# Nanobody substitutions against the glycine cleavage system H protein

The target is the glycine cleavage system H protein, the lipoyl-bearing carrier that shuttles intermediates between the enzymes of glycine breakdown.

Target sequence: MPNIRYTKDHEYIRPDPDGAVVGITDFAQSQLGDVVFVELPVIGAVLARGAEAAVVESVKAASGVNAPASGEVIEVNSALEEKPGLVNEDPNGSGWFFKLTLADPSELDALMDEEAYEAFIKTIA

Starting nanobody: QLQLVESGGGLVQAGGSMRLSCAASRNIRSYNVGWHRQAPGKQRELVAKISRGGTDYADSVKGRFTISRDNTKNTVYLQMNSLKVEDTAVYYCAADQVFKSETYWGQGTQVTVSS

The predicted pose of the binder on its target:
Amino acid sequence: MPNIRYTKDHEYIRPDPDGAVVGITDFAQSQLGDVVFVELPVIGAVLARGAEAAVVESVKAASGVNAPASGEVIEVNSALEEKPGLVNEDPNGSGWFFKLTLADPSELDALMDEEAYEAFIKTIA
Amino acid sequence: QLQLVESGGGLVQAGGSMRLSCAASRNIRSYNVGWHRQAPGKQRELVAKISRGGTDYADSVKGRFTISRDNTKNTVYLQMNSLKVEDTAVYYCAADQVFKSETYWGQGTQVTVSS
Repeated sequence: MPNIRYTKDHEYIRPDPDGAVVGITDFAQSQLGDVVFVELPVIGAVLARGAEAAVVESVKAASGVNAPASGEVIEVNSALEEKPGLVNEDPNGSGWFFKLTLADPSELDALMDEEAYEAFIKTIA
Repeated sequence: QLQLVESGGGLVQAGGSMRLSCAASRNIRSYNVGWHRQAPGKQRELVAKISRGGTDYADSVKGRFTISRDNTKNTVYLQMNSLKVEDTAVYYCAADQVFKSETYWGQGTQVTVSS
């Protein structure tokens, strides 16, 4: 499962050997504007697919960040507590939100790959 | 996933006041929440909206209606003052988020303003 996957709610999930990294896409951060606050999940929290795991707030808007797949939170990006603007600057890199284990890796098969996601955002942009 | 339940509707005399409540099944801090209304034979229209950026109102209700939020109770209110017969409608609570496609709707509550 090396490939990044996307939800219709503009979360991404990027598998790696010990779990999967979750964040929001470049499209999502552009719609929010300047991010000023992120509420991260508690390490050890067990999440069902689709459950709200984090909250992201900008000066003008807020949104939930839902778990793209079921699993347990094993790491959070605490840098976002001091530098929430990393979500805007580098959403796919240093702006990541949390890492979770994958309780059922097959859940990722239902998500969009990059080509499907790019096509999806063209239909709504 | 998110459930919304409206309450507080009923019959009220013109010039009167009424407060509607929209109770959410979970925390709604990250949602835009609005009140819509639909009179018989008419299209559903946005009446009032509350978001992170503030509140917004239809021209027909400005100065008479106030939307507010109590995040500790996961509830949004619509205070309706100086009610007119034209305000008679089913009032619906709706919630969405800035870049998400899904809108959640309540079942609606009837408001009837008698002359």

The site centres on a stretch of the target from V55 to N66, much of it strand, that includes the small residues A61, A62, S63 and G64. Around it lie the target's helical A28, Q31 and L32 and its acidic D9, E11, E39 and E52.

The starting binder, which serves as the first lead, meets this site with R29 and S30 in CDR1, R52 in CDR2, and Q97 through K100 in CDR3. Numbering is sequential along each chain and follows no antibody scheme. All structures and binding effects here are computed, and none has been measured.

## F99L

Predicted affinity class for F99L: greatly improved. In CDR3, F99 lies against target D9, H10, A28, L32 and S63, whereas L99 keeps only A28, L32 and S63. Binder K100 also gains a hydrogen bond to target N66, and binder V98 loses touch with target L32. A smaller aliphatic side chain probably fits this partly hydrophobic patch better than a rigid ring. This mutant becomes the current lead.

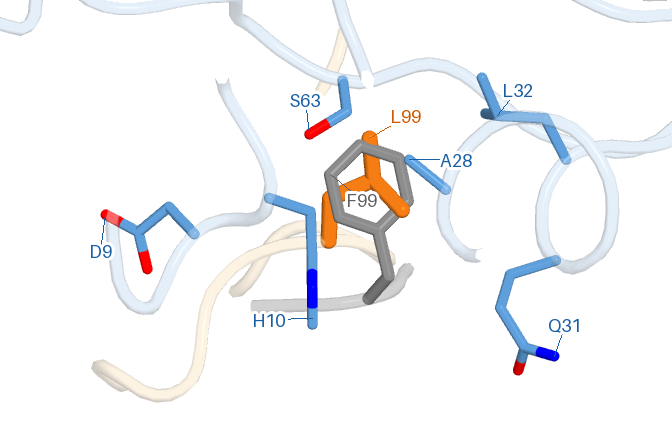
F99L beside target D9, H10, A28, L32 and S63, with the old side chain gray, the new one orange and target residues blue. Each close-up shows one of several predicted models, with close polar atoms joined by dashes; some don't hold up in repeat predictions, and the text doesn't count them.

## R29I/L99E

The R29I/L99E mutant's predicted binding falls far below the current lead's. In the lead, binder R29 forms salt bridges with target E39 and E57, and binder L99 covers target A28, L32 and S63. The mutant cannot be placed reliably, so its contacts are unknown. Losing the positive charge and pushing a carboxylate against nonpolar residues are both plausible costs.

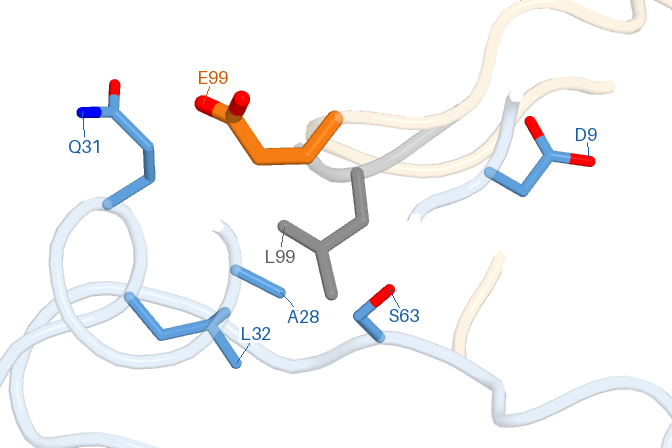
L99E with target D9, A28, Q31, L32 and S63.

## R29Y/R52L

For R29Y/R52L, the predicted binding call is about unchanged from the current lead. Binder Y29 replaces the arginine's salt bridges with a hydrogen bond and packing at target E57. Binder R52 had a salt bridge to target E57 and a hydrogen bond to the target S58 backbone; L52 instead rests against target E57, A61 and A62. Binder K100 loses its salt bridge to target E11. The new packing may offset the lost charge pairs, but neither substitution is carried forward.

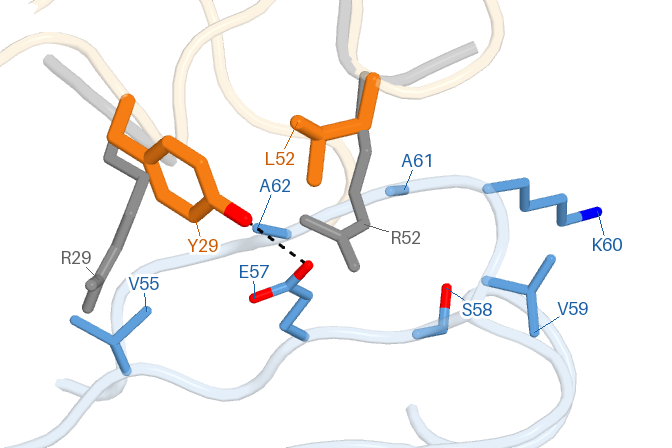
R52L and R29Y around target V55, E57, S58, K60, A61 and A62.

## V98Y/K100V

If we introduce V98Y/K100V, we expect much looser binding. Binder Y98 keeps the valine's contact with target A61, reaches target Q31 and L32, and hydrogen-bonds to the Q31 backbone. Binder V100 touches only target D9, giving up the lysine's salt bridge to target E11 and hydrogen bonds to target G64 and N66. Losing that polar network is a likely cost, although the bulky tyrosine may also contribute.

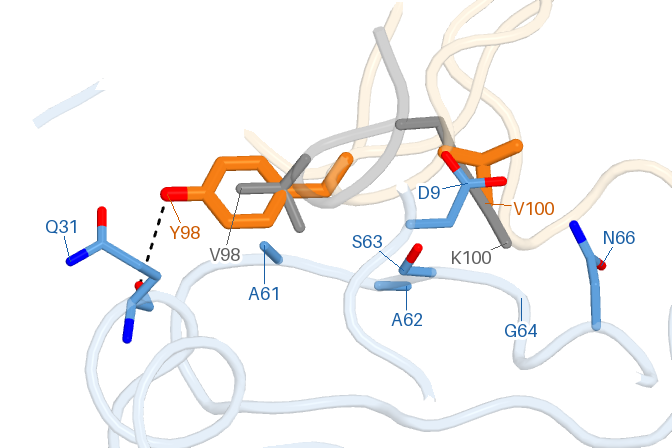
V98Y and K100V with target D9, Q31, A61, G64 and N66.

## R29S/G53R

Due to R29S/G53R, the modelled interaction is undermined. Binder S29 makes no lasting contact where arginine paired with target E39 and E57. Binder R53 leans on target K60, which glycine only grazed, and binder K100 loses its hydrogen bond to target N66. Either substitution could be unfavorable, since one removes opposite-charge pairing and the other brings like charges together.

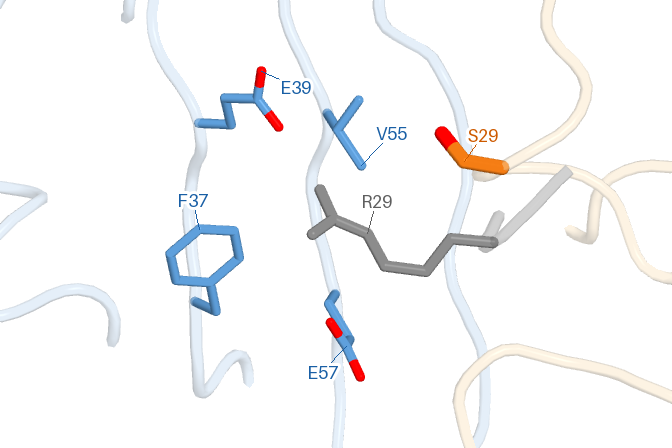
R29S near target F37, E39, V55 and E57.

## R52L/V98A

Predicted affinity class for R52L/V98A: improved. Binder L52 again exchanges the arginine's polar bonds for packing along target E57, A61 and A62. In CDR3, V98 rested on target A61, while A98 forms a backbone-to-backbone hydrogen bond with target A62. Binder Q97 gains a hydrogen bond to target E52, and binder R29 trades its salt bridge to target E39 for contact with F37.

The smaller alanine may let the loop approach the target strand, though this pair does not isolate that effect. Both substitutions enter the current lead.

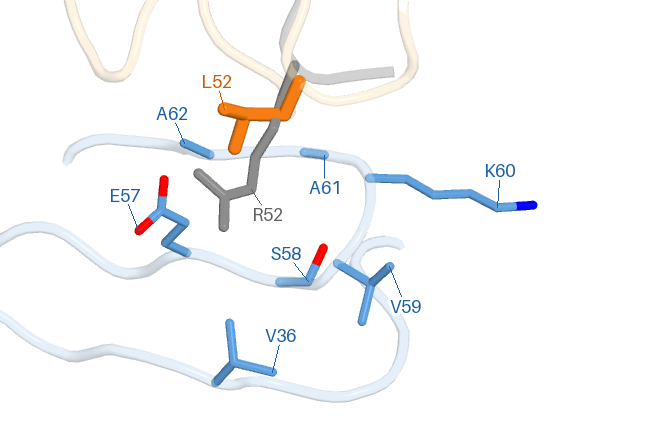
R52L alongside target E57, S58, K60, A61 and A62.

## Q97Y/L99S

The Q97Y/L99S mutant is predicted to underperform the current lead by a wide margin. In the lead, binder Q97 hydrogen-bonds to target E52 and the G64 backbone, and binder L99 sits against target A28, L32 and S63. No dependable bound arrangement emerges for the mutant. Serine probably covers the nonpolar patch poorly, and tyrosine may not reproduce the glutamine's bonding geometry.

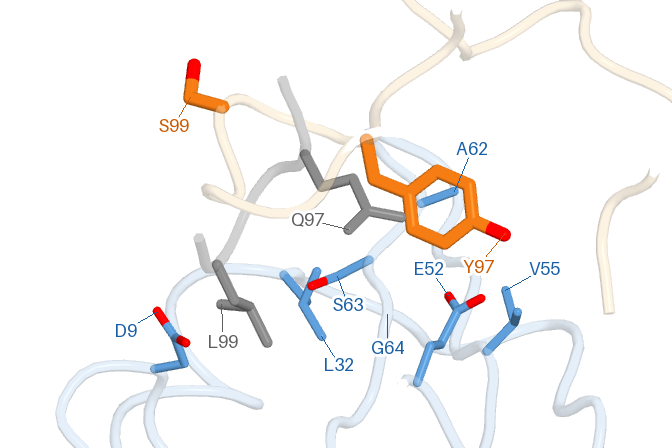
Q97Y and L99S with target L32, E52, S63 and G64.

## L52W/Q97G

For L52W/Q97G, the computed binding call is greatly weakened relative to the current lead. Tryptophan adds bulk where binder L52 meets target E57, A61 and A62, while glycine removes the binder side chain lying by target E52, S63 and G64. The mutant's placement is too uncertain to read contacts from, so crowding in CDR2 and a loosened CDR3 remain conjectures.

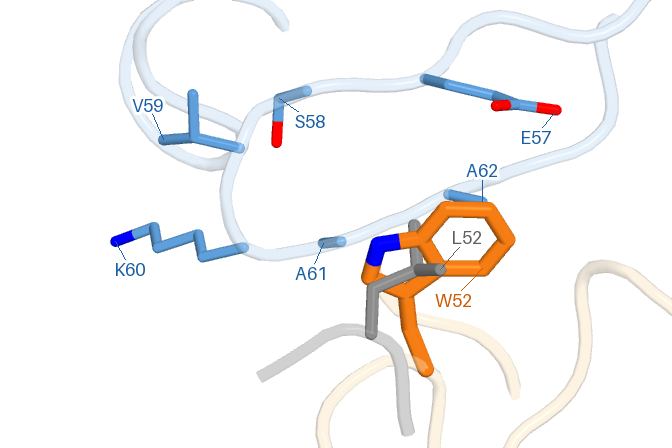
L52W beside target residues E57 through A62.

## R29E/S101F

With R29E/S101F, we expect much looser binding. Binder R29 contacts target F37 and pairs with target E57, whereas E29 holds no stable contact. In CDR3, F101 only skims target K8, D9 and F120, much as serine skimmed K8 and D9. Reversing a charge beside an acidic surface is the more evident liability, but the phenylalanine's share is unresolved.

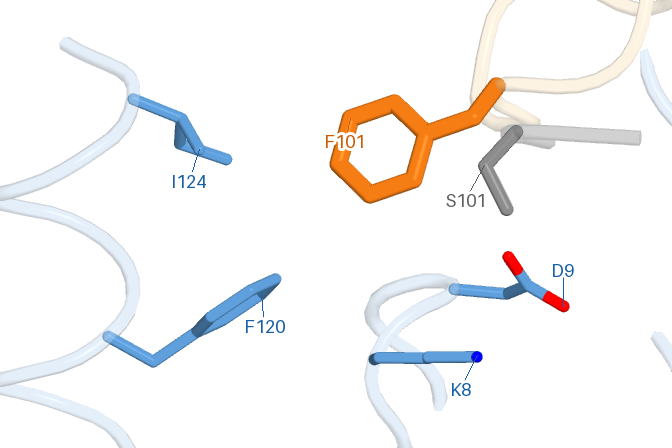
S101F near target K8, D9, F120 and I124.

## L52I/Q97Y

Due to L52I/Q97Y, the predicted interaction is severely undermined. Binder I52 keeps target E57 but loses the leucine's contact with A61 and A62. Binder Y97 still hydrogen-bonds to target E52 and spreads over target A62, S63 and G64, yet lacks the glutamine's bond to the G64 backbone. Broader contact may be a poor replacement for that bond, and the branching of isoleucine may suit the strand less well.

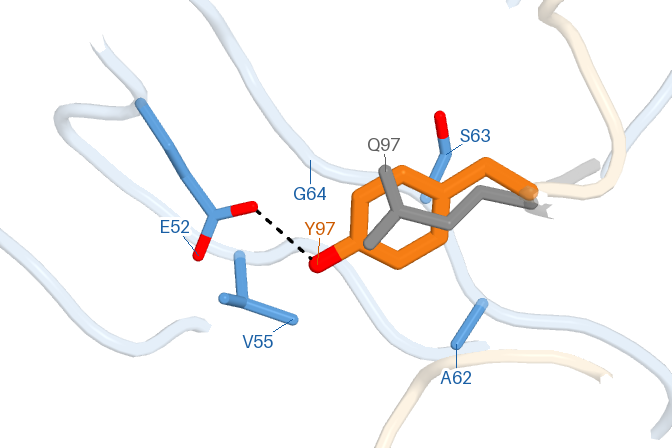
Q97Y with target E52, V55, A62, S63 and G64.

## S30H/G53E

Predicted affinity class for S30H/G53E: improved. In the lead, binder S30 only brushes the target; H30 hydrogen-bonds to target E52 and lies against target V55 and S63. Binder E53 makes fuller contact with target K60 than glycine did. Meanwhile, binder Q97 loses its bond to target E52, and binder R29 leaves target F37.

Histidine offers both a polar group and a flat packing surface, and glutamate could complement the lysine's charge, so either might help. The pair is carried into the current lead.

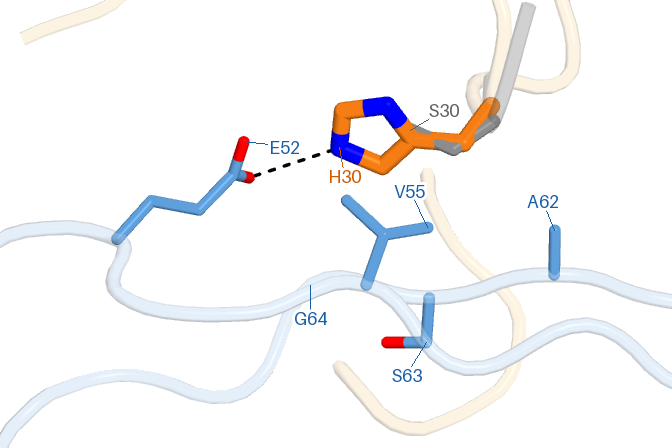
S30H beside target E52, V55, A62, S63 and G64.

## E53G

The E53G mutant's predicted binding roughly parallels the current lead's. Restoring glycine removes most of the contact with target K60, while binder L99 gains a backbone hydrogen bond to target S63. The glutamate therefore appears dispensable, which points to H30 as the main source of the preceding gain. The lead keeps E53.

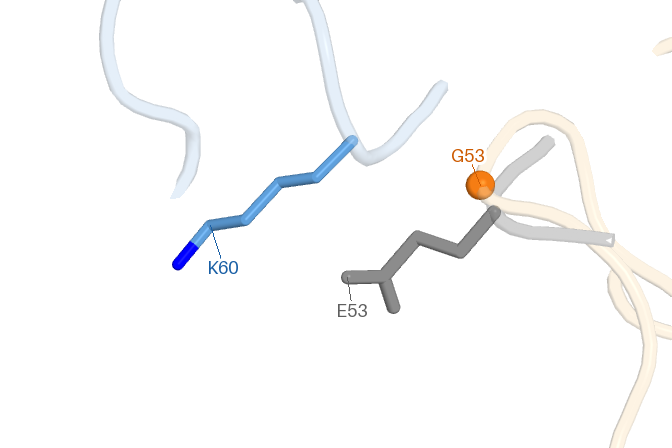
E53G next to target K60.

## E53D/K100N

For E53D/K100N, the predicted binding call is weakened relative to the current lead. The shorter binder D53 scarcely reaches target K60. Binder N100 still touches target D9 but loses the lysine's salt bridges to target D9 and E11 and its hydrogen bond to the G64 backbone. Since position 53 tolerates even glycine, the missing lysine is the likelier cause.

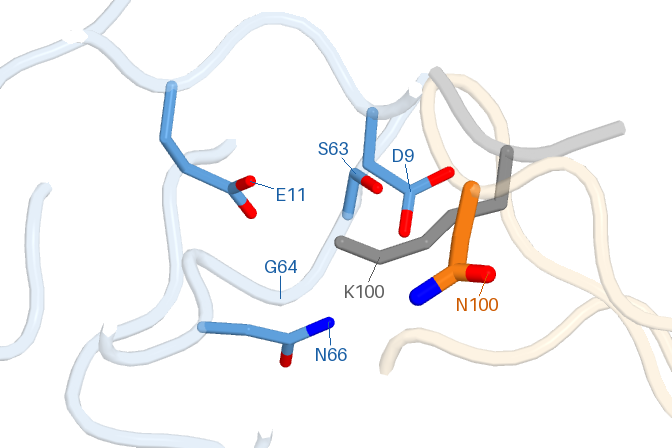
K100N with target D9, E11, S63, G64 and N66.

## L52R/E53G

If we introduce L52R/E53G, we expect essentially steady binding. Where binder L52 offers only packing, R52 adds a salt bridge to target E57 and a hydrogen bond to the target S58 backbone. Binder G53 again has little contact with target K60. The arginine's bonds may only repay the cost of drawing its charge out of water. The lead is unchanged.

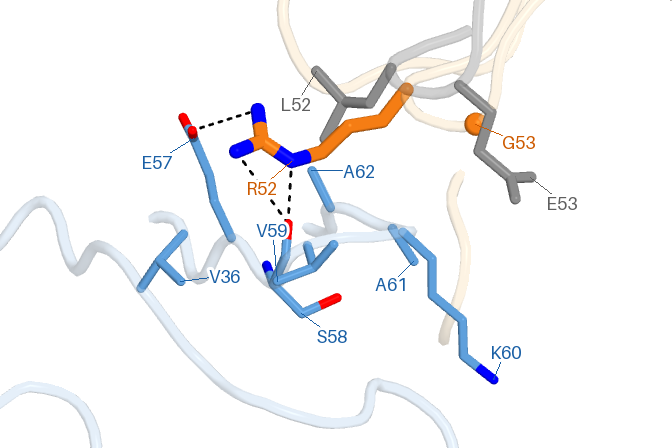
L52R and E53G near target E57, S58, K60, A61 and A62.

## S51I/L52R

Under S51I/L52R, the modelled interaction is largely undisturbed. Binder position 51, in CDR2, has no persistent target contact as either serine or isoleucine. Binder R52 keeps the leucine's contact with target E57, K60 and A61, drops A62, and again bonds to E57 and S58. This looks like another even exchange, and neither substitution is retained.

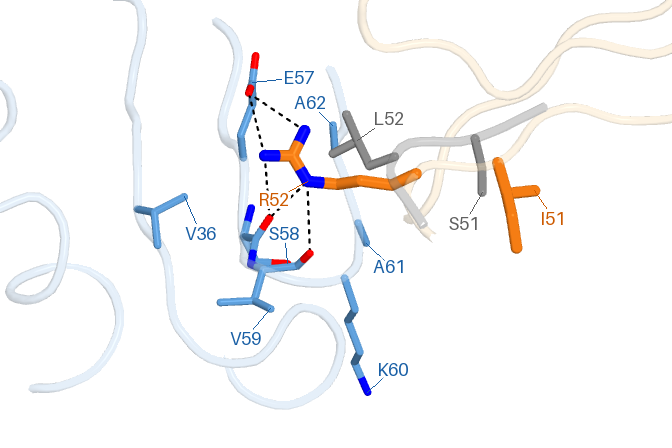
L52R and S51I with target V36 and E57 through A62.

## E53G/Q97G

The E53G/Q97G mutant's computed binding falls far short of the current lead's. In the lead, binder E53 contacts target K60, and binder Q97 rests on target S63 and hydrogen-bonds to the G64 backbone. The mutant yields no trustworthy complex to inspect. Because E53G alone is neutral, Q97G is the probable cause, perhaps through lost contacts and a more flexible CDR3.

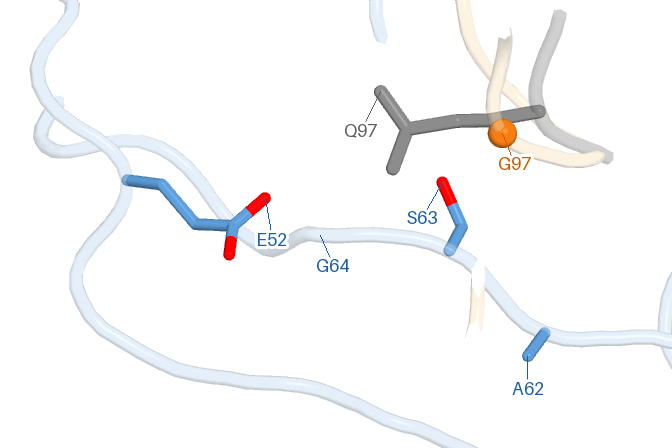
Q97G beside target E52, A62, S63 and G64.

## A98V/T103G

For A98V/T103G, the predicted binding call is weakened relative to the current lead. Binder V98 touches target A61 but lacks the alanine's backbone bond to target A62, and binder K100 loses its salt bridge to target D9. New backbone hydrogen bonds from binder L99 and S101 apparently do not compensate. This fits a preference for alanine at 98. Binder position 103 engages the target in neither form, although glycine there could unsettle CDR3.

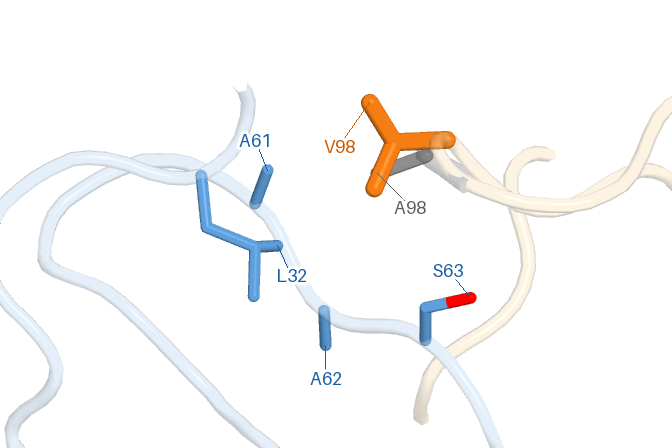
A98V with target L32, A61, A62 and S63.

## L52R

With L52R alone, we expect binding to hold about steady. Binder R52 covers target E57, K60, A61 and A62 as leucine does, and adds the salt bridge to E57 and the hydrogen bond to the S58 backbone. The shared packing seems to matter more than the extra polar bonds. The lead keeps L52.

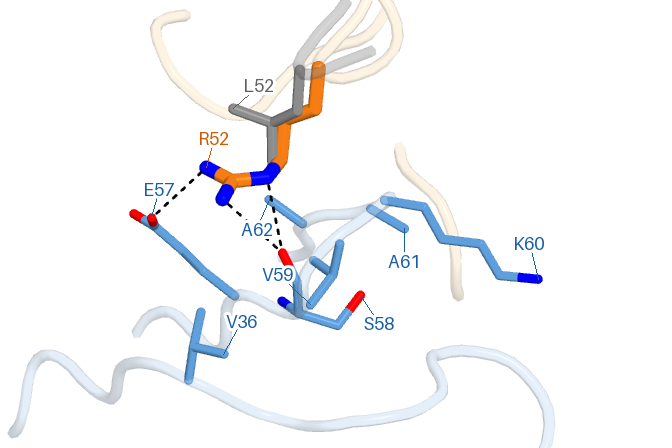
L52R against target E57, S58, K60, A61 and A62.

## The S30H/R52L/G53E/V98A/F99L design

The best design overall carries S30H/R52L/G53E/V98A/F99L. It is predicted to bind far better than the start, with moderate confidence in the modelled interface. In that model, binder R26 also forms a salt bridge with target E52, and binder R29 pairs with target E39.

Final sequence: QLQLVESGGGLVQAGGSMRLSCAASRNIRHYNVGWHRQAPGKQRELVAKISLEGTDYADSVKGRFTISRDNTKNTVYLQMNSLKVEDTAVYYCAADQALKSETYWGQGTQVTVSS

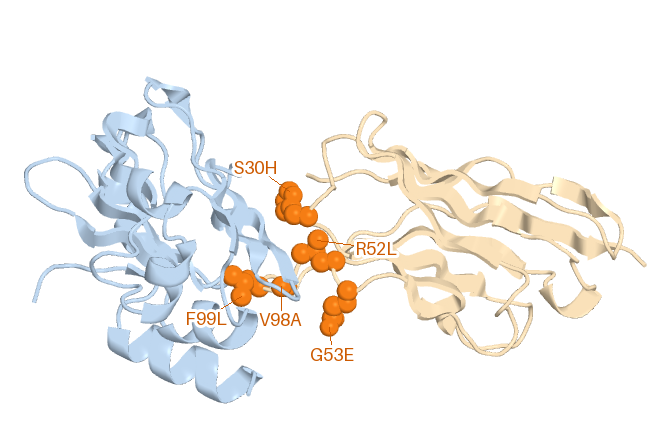
The whole final complex, with the target pale blue, the binder pale orange and side chains that differ from the start as orange spheres.

## What this target wants from a binder

The predictions favor a CDR3 that lies close along target A62 to G64. The clearest preference is for leucine over phenylalanine at binder position 99, against target A28 and L32. Around it, they favor glutamine at 97 to bond with the target G64 backbone, alanine at 98 for backbone pairing with target A62, and lysine at 100 for target D9 and E11. The evidence for 98 and 100 comes only from paired substitutions.

In CDR1, the predictions favor histidine at 30, against target E52, V55 and S63, and a side chain at 29 that can bond to target E39 or E57. Arginine does this, and tyrosine is tolerated in one pairing. CDR2 is more permissive, accepting leucine or arginine at 52 and glutamate or glycine at 53.

Predicted binding falls in mutants with glycine or tyrosine at binder position 97, serine or glutamate at 99, valine or asparagine at 100, isoleucine, serine or glutamate at 29, or tryptophan or isoleucine at 52. These are the choices to avoid, with the caution that each appears alongside a second substitution.